Student: A cysteine, the first of a Cys-x-x-Cys motif, marks this site on a thiol:disulfide interchange protein from Pseudomonadota.

The target is: MRTLKALLAAASLSFASHAGAQDIKDGRDYTVIATPQATEAPGKIEVVELFWYGCNHCFDFDPLLNKWLKNLPKDVVFRRIPAIFPNGSWAPGARIFYALEATGQLDKLHGEVFDAMHVDRYNLNDPKVLTAWLTKKGIDAQKFMDAYNSFAVQGKVQRSLQLTKGYGINGVPALIVQGKYMPATGAAGSYEDVLVVVDKLIAKVRAEQGKK

The starting minibinder, of 67 residues, is: MREFVAERPGGLRAYAVYDENGEIDYVEFTSARRGPKAAMMALLPYNFESVEEMIEFAEDRRERARR

Predicted complex (target, then binder):
Amino acid sequence: MRTLKALLAAASLSFASHAGAQDIKDGRDYTVIATPQATEAPGKIEVVELFWYGCNHCFDFDPLLNKWLKNLPKDVVFRRIPAIFPNGSWAPGARIFYALEATGQLDKLHGEVFDAMHVDRYNLNDPKVLTAWLTKKGIDAQKFMDAYNSFAVQGKVQRSLQLTKGYGINGVPALIVQGKYMPATGAAGSYEDVLVVVDKLIAKVRAEQGKK
Amino acid sequence: MREFVAERPGGLRAYAVYDENGEIDYVEFTSARRGPKAAMMALLPYNFESVEEMIEFAEDRRERARR
């Protein structure tokens, strides 16, 4: 009886010393993707955003994501993947993204596409509206649309479909850390809180890689 | 076309968005809470049997995040 009392007192002290205010939990703060996907950056930690230009939530998130990207650690790489699904209306947004990439316009115009759709209310999914908008921006609309209609862009769109399915996302915006961890978007309170979870997942992956 | 389909405890609101053929395109979740910082998402219908299942998924994620 006396030894149990001493053990309980020691256990109480241990609890006080182990309280972690910033721990993340599987099923609460993130999930593990059922079939982890290979990354494209050997020796680095990959963070992927899956998004859709037509999504209001992706539009609201993008400024915070761009702020977070300004301080990206050297061992972390970031890329965007336009999400698409069979029989859905999202494929034109993916074509826009990959045509911007193919014509070297992505860094300049990625945010401008969001603004055009959500602030200016242009339907850039309509090729007539898209070409008029590009012309207004001083972009060679014919050169852009040649990329937009190209076999190379179509191949990227098909890859985007495969990746969307492979990550197993249920909605956008979605973030994927190391092809394995998906922060809980839509449930976690703020987008800032989602990015805090991403930072903690980066640290988790960094520790996992260090143990090899 | 965007239709209000549900409101749940805690201010979760769901809107079904339909394409030109009247087929479900996605379900948008918003919060009745104020502020642009609420992390919401658009759910895609092909992973679900129904709009109700999509709503249940969002509720379960919110409940898990509060634990």

How is each variant judged?

Tutor: Against the working design, meaning the best so far. All structures and binding outcomes here are a model's predictions, not laboratory measurements.

Student: What does R61L do in the binder's helix?

Tutor: It ranks about the same, so the start stays. Neither design is placed reliably on the target, leaving no trustworthy contacts to compare.

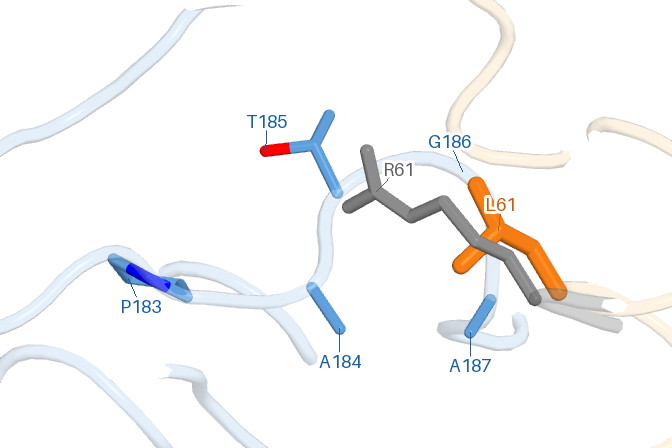
R61L with target residues Pro183 to Ala187, showing the old side chain in gray, the new in orange and the target's residues in blue. In every panel, a dashed line is a polar contact in that particular model; the text goes by what most predictions agree on, which may be fewer bonds.

Student: And M40I, in a loop?

Tutor: It ranks worse. Isoleucine branches near the backbone and may fit less easily than flexible methionine, but without a settled pose that is conjecture.

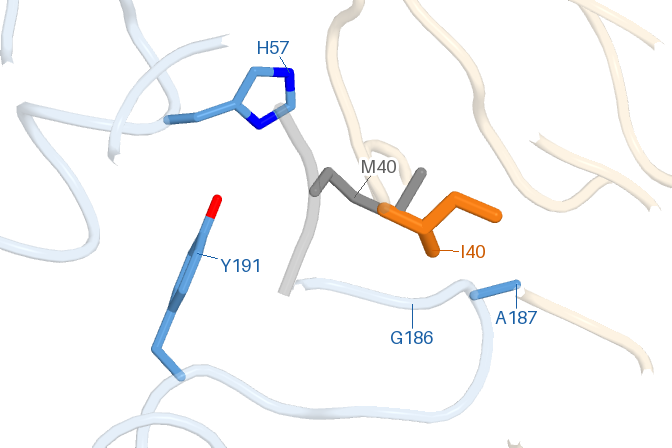
M40I with the target's His57, Gly186, Ala187 and Tyr191.

Student: What about L43Q/A65Y, a polar loop residue plus an aromatic one in the helix?

Tutor: Predicted binding is essentially unchanged. The placement remains uncertain, and the changes could be neutral or cancel out.

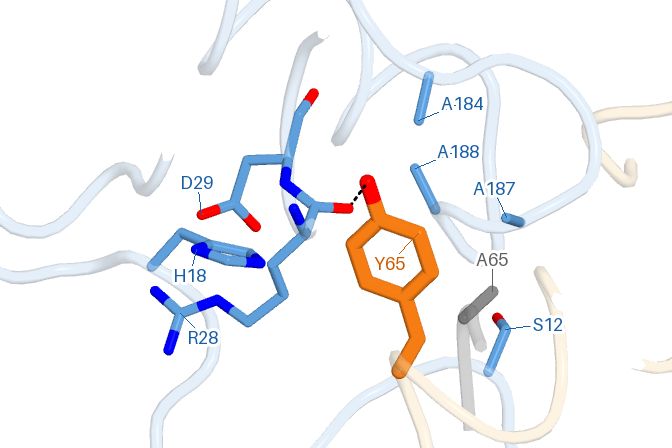
A65Y with target residues including Arg28, Asp29 and Ala187.

Student: Suppose F57K puts a charge in the helix?

Tutor: That is expected to hurt. An aromatic ring is lost, but there are no dependable contacts to explain the result.

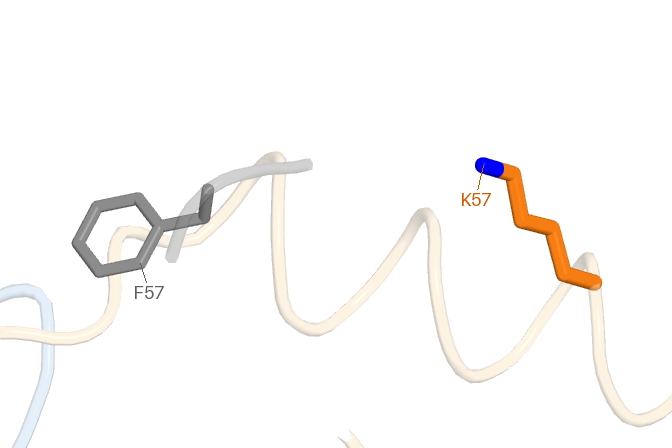
F57K, with the old binder overlaid on the new pose and no target residue near enough to draw.

Student: And uncharged asparagine there, F57N?

Tutor: It also ranks worse, again with no reliable pose. Both polar replacements cost something, suggesting that the hydrophobic ring of binder Phe57 is useful.

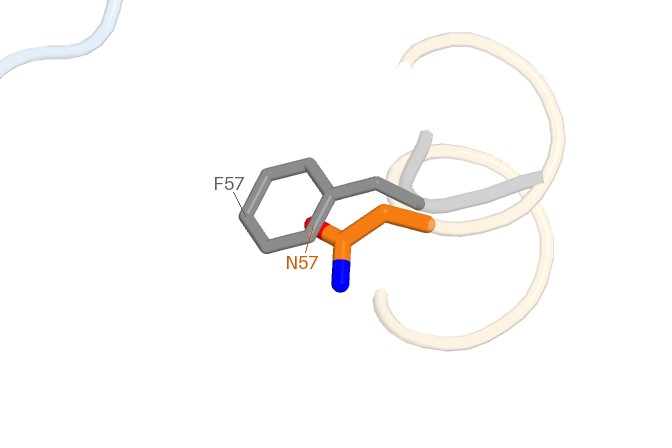
F57N, with the old binder overlaid on the new pose and no target residue in range.

Student: How does L43E/R61V fare?

Tutor: It is predicted to bind more weakly. The loop gains a negative charge and the helix loses a positive one, but the uncertain pose implicates neither.

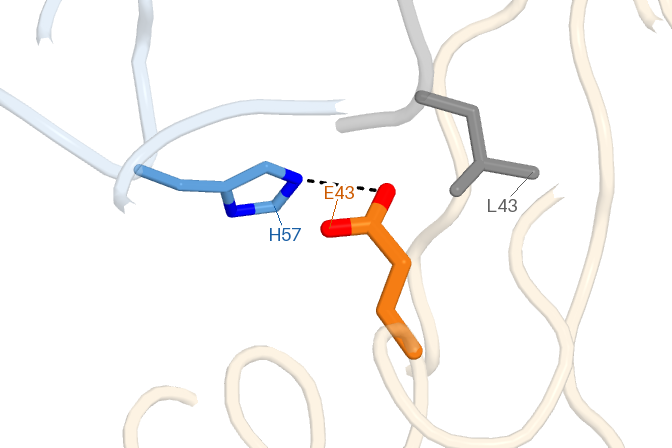
L43E with target His57, the old binder overlaid on the new pose.

Student: What if that valine accompanies another loop change, N47F/R61V?

Tutor: This pair ranks worse too, with no clear placement. R61V is common to both pairs, but never appears alone, so its share is unknown.

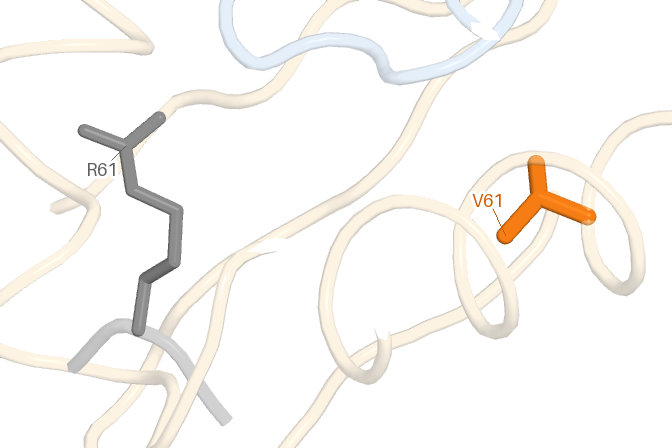
R61V, with the old binder overlaid on the new pose and no target residue nearby.

Student: F48I keeps a loop residue hydrophobic. What happens?

Tutor: The variant is less likely to bind, by the model. Phenylalanine's size or flat shape may matter, though neither pose is firm enough to show how.

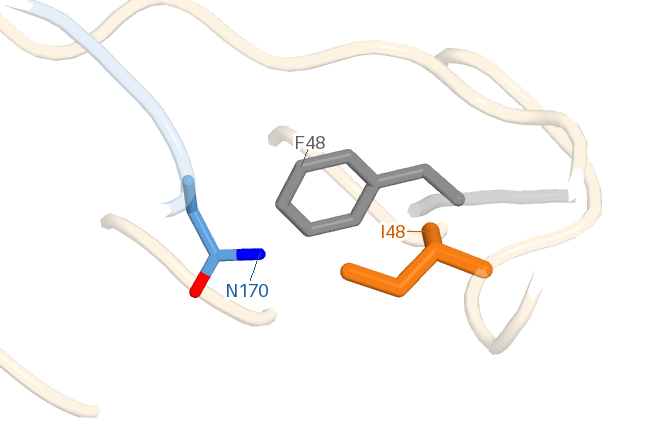
F48I beside target Asn170.

Student: And D25Y/A39S, in the third strand and a loop?

Tutor: Together they are expected to hurt. An acid becomes aromatic and alanine gains a hydroxyl, but no reliable contacts separate their effects.

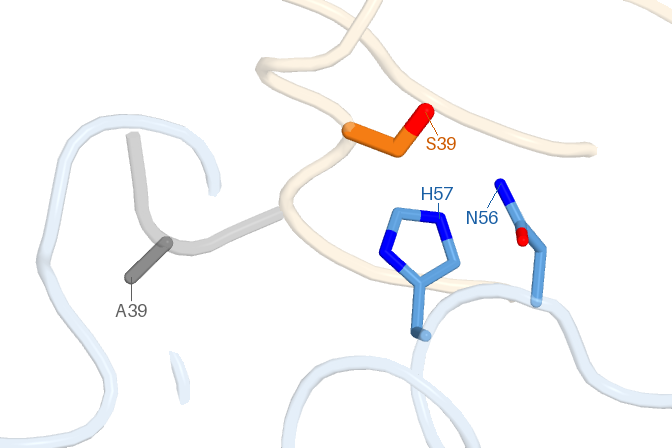
A39S with target Asn56 and His57, the old binder overlaid on the new pose.

Student: What about A65R, near the helix's end?

Tutor: It ranks level with the start. The pose is still unresolved, though this position seems to tolerate a long, charged side chain.

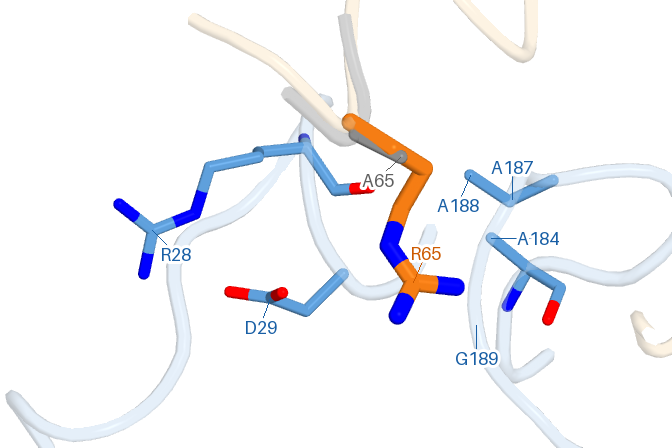
A65R with target residues including Arg28, Asp29 and Ala187.

Student: And R62M, in the same helix?

Tutor: The ranking hardly moves. Binder Met62 rests against target Ala187, where the arginine had no dependable placement, but the start remains the working design.

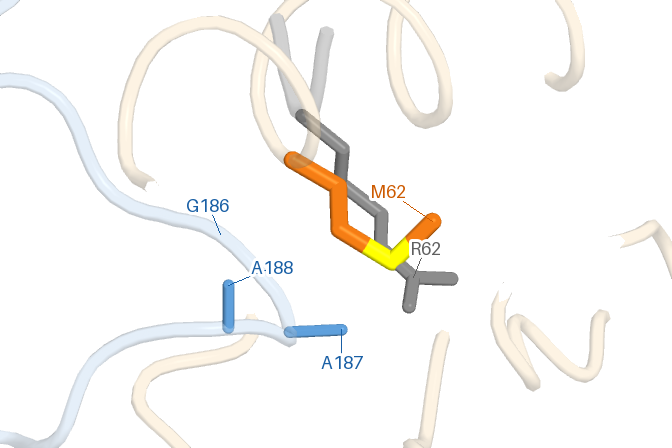
R62M with the target's Gly186, Ala187 and Ala188.

Student: E28D/A42V shortens an acid in the third strand and enlarges a loop residue. What follows?

Tutor: It ranks better and becomes the working design. The pose is now defined: binder Asp28 hydrogen-bonds to target His57, while binder Val42 nestles against the target's motif cysteine, Cys55, and Trp90. The valine's backbone also hydrogen-bonds to that of target Val172. Valine plausibly fills a hydrophobic patch and the shorter acid may suit the histidine, but neither change can take sole credit.

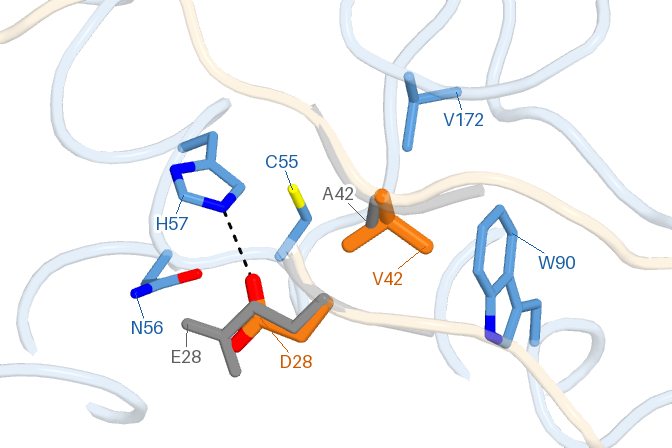
E28D/A42V with the target's Cys55, Asn56, His57, Trp90 and Val172.

Student: What does L44S do, further along that loop?

Tutor: It is predicted to bind far more tightly, and is carried forward. Binder Leu44 lies against target Phe85 and Trp90. Serine gives up the tryptophan but keeps the phenylalanine contact and the backbone hydrogen bond with target Asn170. Elsewhere, binder Asp25 gains a hydrogen bond to target Ser89's backbone, and binder Met40 meets target Gly186. The smaller side chain may let the whole binder seat better.

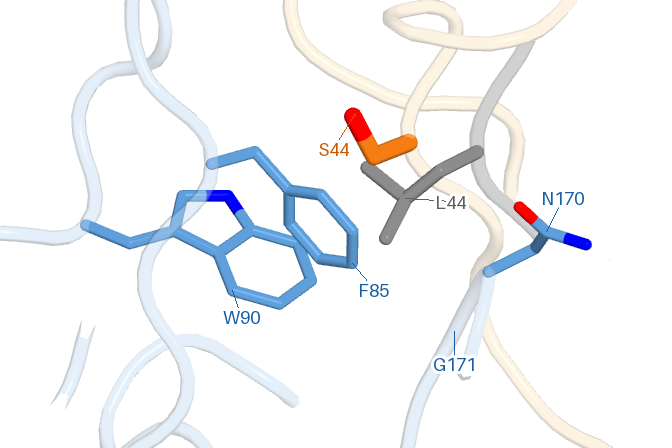
L44S with the target's Phe85, Trp90, Asn170 and Gly171.

Student: And trimming a helix side chain with R62A?

Tutor: It ranks about the same and is not kept. Binder Arg62 leans on target Ala187, whereas alanine only grazes that residue and neighbouring Gly186, so this packing seems to contribute little.

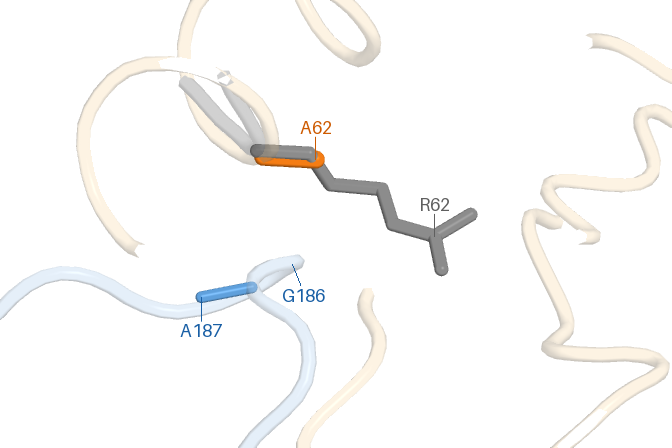
R62A with target Gly186 and Ala187.

Student: What about an acid nearby, A65E?

Tutor: Predicted binding is much the same, so alanine stays. Binder Ala65 touches target Ala187, while glutamate finds no lasting partner. The binder's Ala39, Met40 and Phe57 pick up target Thr185, Ala187 and Asn170 respectively, and binder Met41 loses target Gly186. The rearrangement brings no evident benefit.

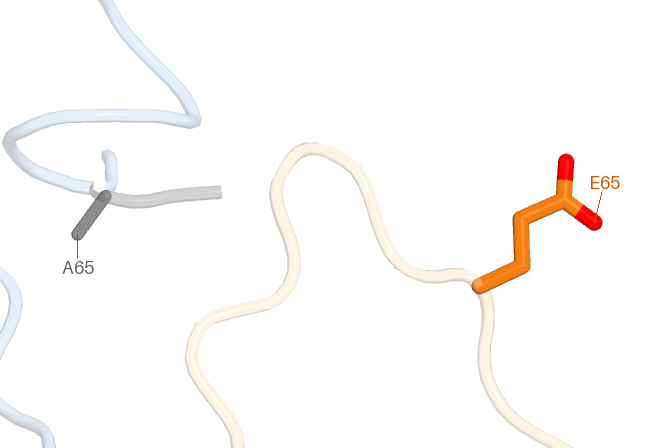
A65E, with the old binder overlaid on the new pose and no target residue close enough to show.

Student: Back in the loop, how does L43R do?

Tutor: It ranks far worse. Binder Leu43 sits against target Asn170; arginine keeps that contact, adds a hydrogen bond to it and reaches target Gly171. These contacts don't explain the drop. One possibility is the cost of confining a long, charged side chain partly away from water.

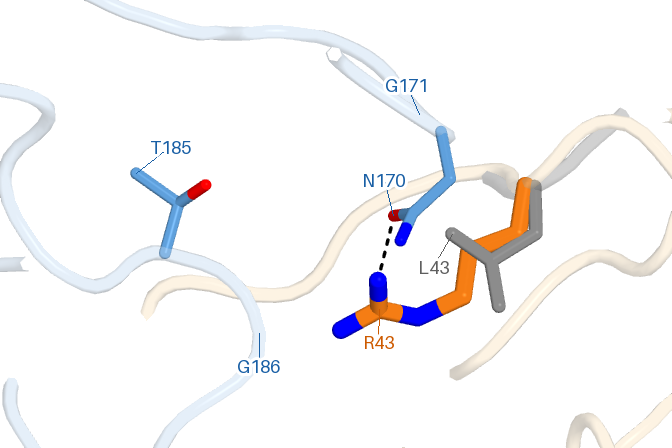
L43R with the target's Asn170, Gly171, Thr185 and Gly186.

Student: And F29N/S44H, in the third strand and the loop?

Tutor: That variant is predicted to bind far more weakly. Binder residue 29 keeps its backbone hydrogen bond to target His57. Binder His44 retains serine's contacts, adds packing with target Asn87 and Trp90, and hydrogen-bonds to that asparagine's backbone. The binder's Asp28, Val42 and Phe57 gain target Asn56, Trp52 and Asn170 respectively, but its Asp25, Met40 and Leu43 lose target Ser89, Gly186 and Asn170.

The contacts that arrive with serine thus disappear, which fits a preference for a small residue at binder position 44. However, losing the ring of binder Phe29 could also unsettle the fold.

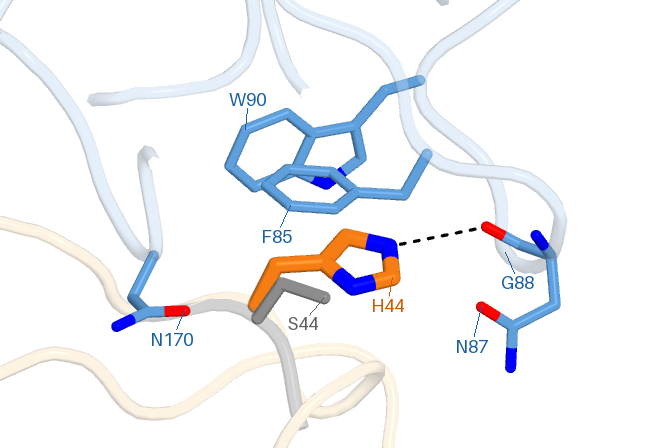
S44H with the target's Phe85, Asn87, Gly88, Trp90 and Asn170.

Student: What does A58V do in the helix?

Tutor: It ranks better and is kept. Alanine and valine both merely brush target Gly186, so the contacts leave the gain unexplained. Valine might improve packing within the binder.

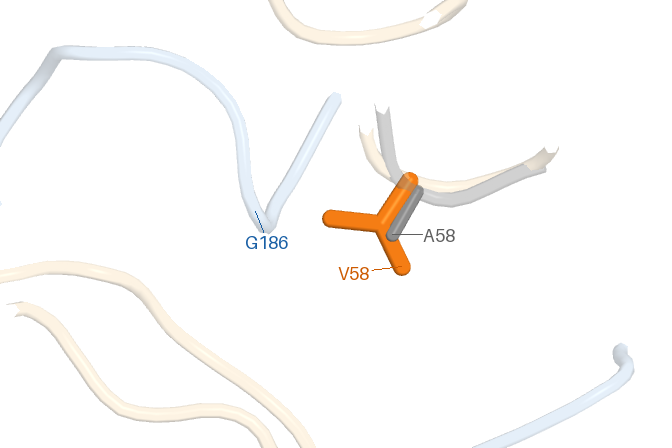
A58V beside target Gly186.

Student: Which design ranks best overall?

Tutor: The one carrying E28D/A42V/L44S/A58V, which ranks far better than the start and has a confidently predicted interface.

Its sequence is: MREFVAERPGGLRAYAVYDENGEIDYVDFTSARRGPKAAMMVLSPYNFESVEEMIEFVEDRRERARR

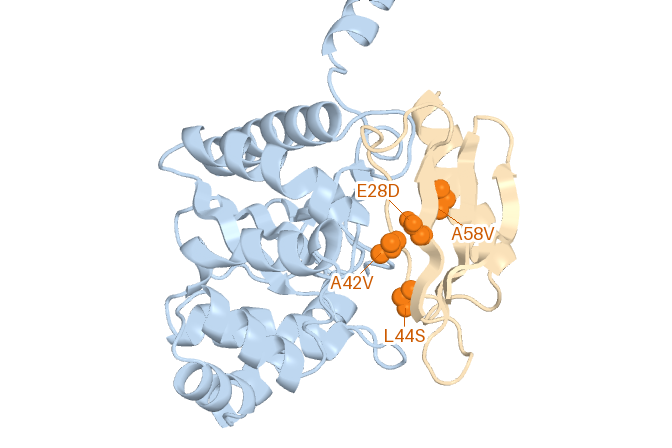
The whole final complex, with the target pale blue, the binder pale orange and side chains that differ from the start as orange spheres.

Student: So what does this target want from a binder?

Tutor: The predictions favor a loop held by backbone hydrogen bonds: binder Ala39 to target Gly186 and Gly189, binder Val42 to target Val172, and binder Ser44 to target Asn170. The clearest gain comes from a small side chain at binder position 44, beside target Phe85. A compact hydrophobic residue at 42, against target Cys55 and Trp90, is favored together with a short acid at 28, bonded to target Asn56 and His57. Valine is preferred to alanine at binder position 58.

Around these, the model favors keeping binder Met40 against target His57 and Gly186, binder Leu43 and Phe48 against target Asn170, and Phe57 in the binder's helix. The binder's Asp25, Tyr26 and Tyr46 extend the interface to target Ser89, Trp52 and Phe85 respectively, though no variant isolates their worth. Binder positions 62 and 65 appear tolerant.

In the binder, the predictions argue against arginine at 43, isoleucine at 40 or 48, polar replacements at 57 and probably bulk at 44, even where a larger side chain touches more of the target.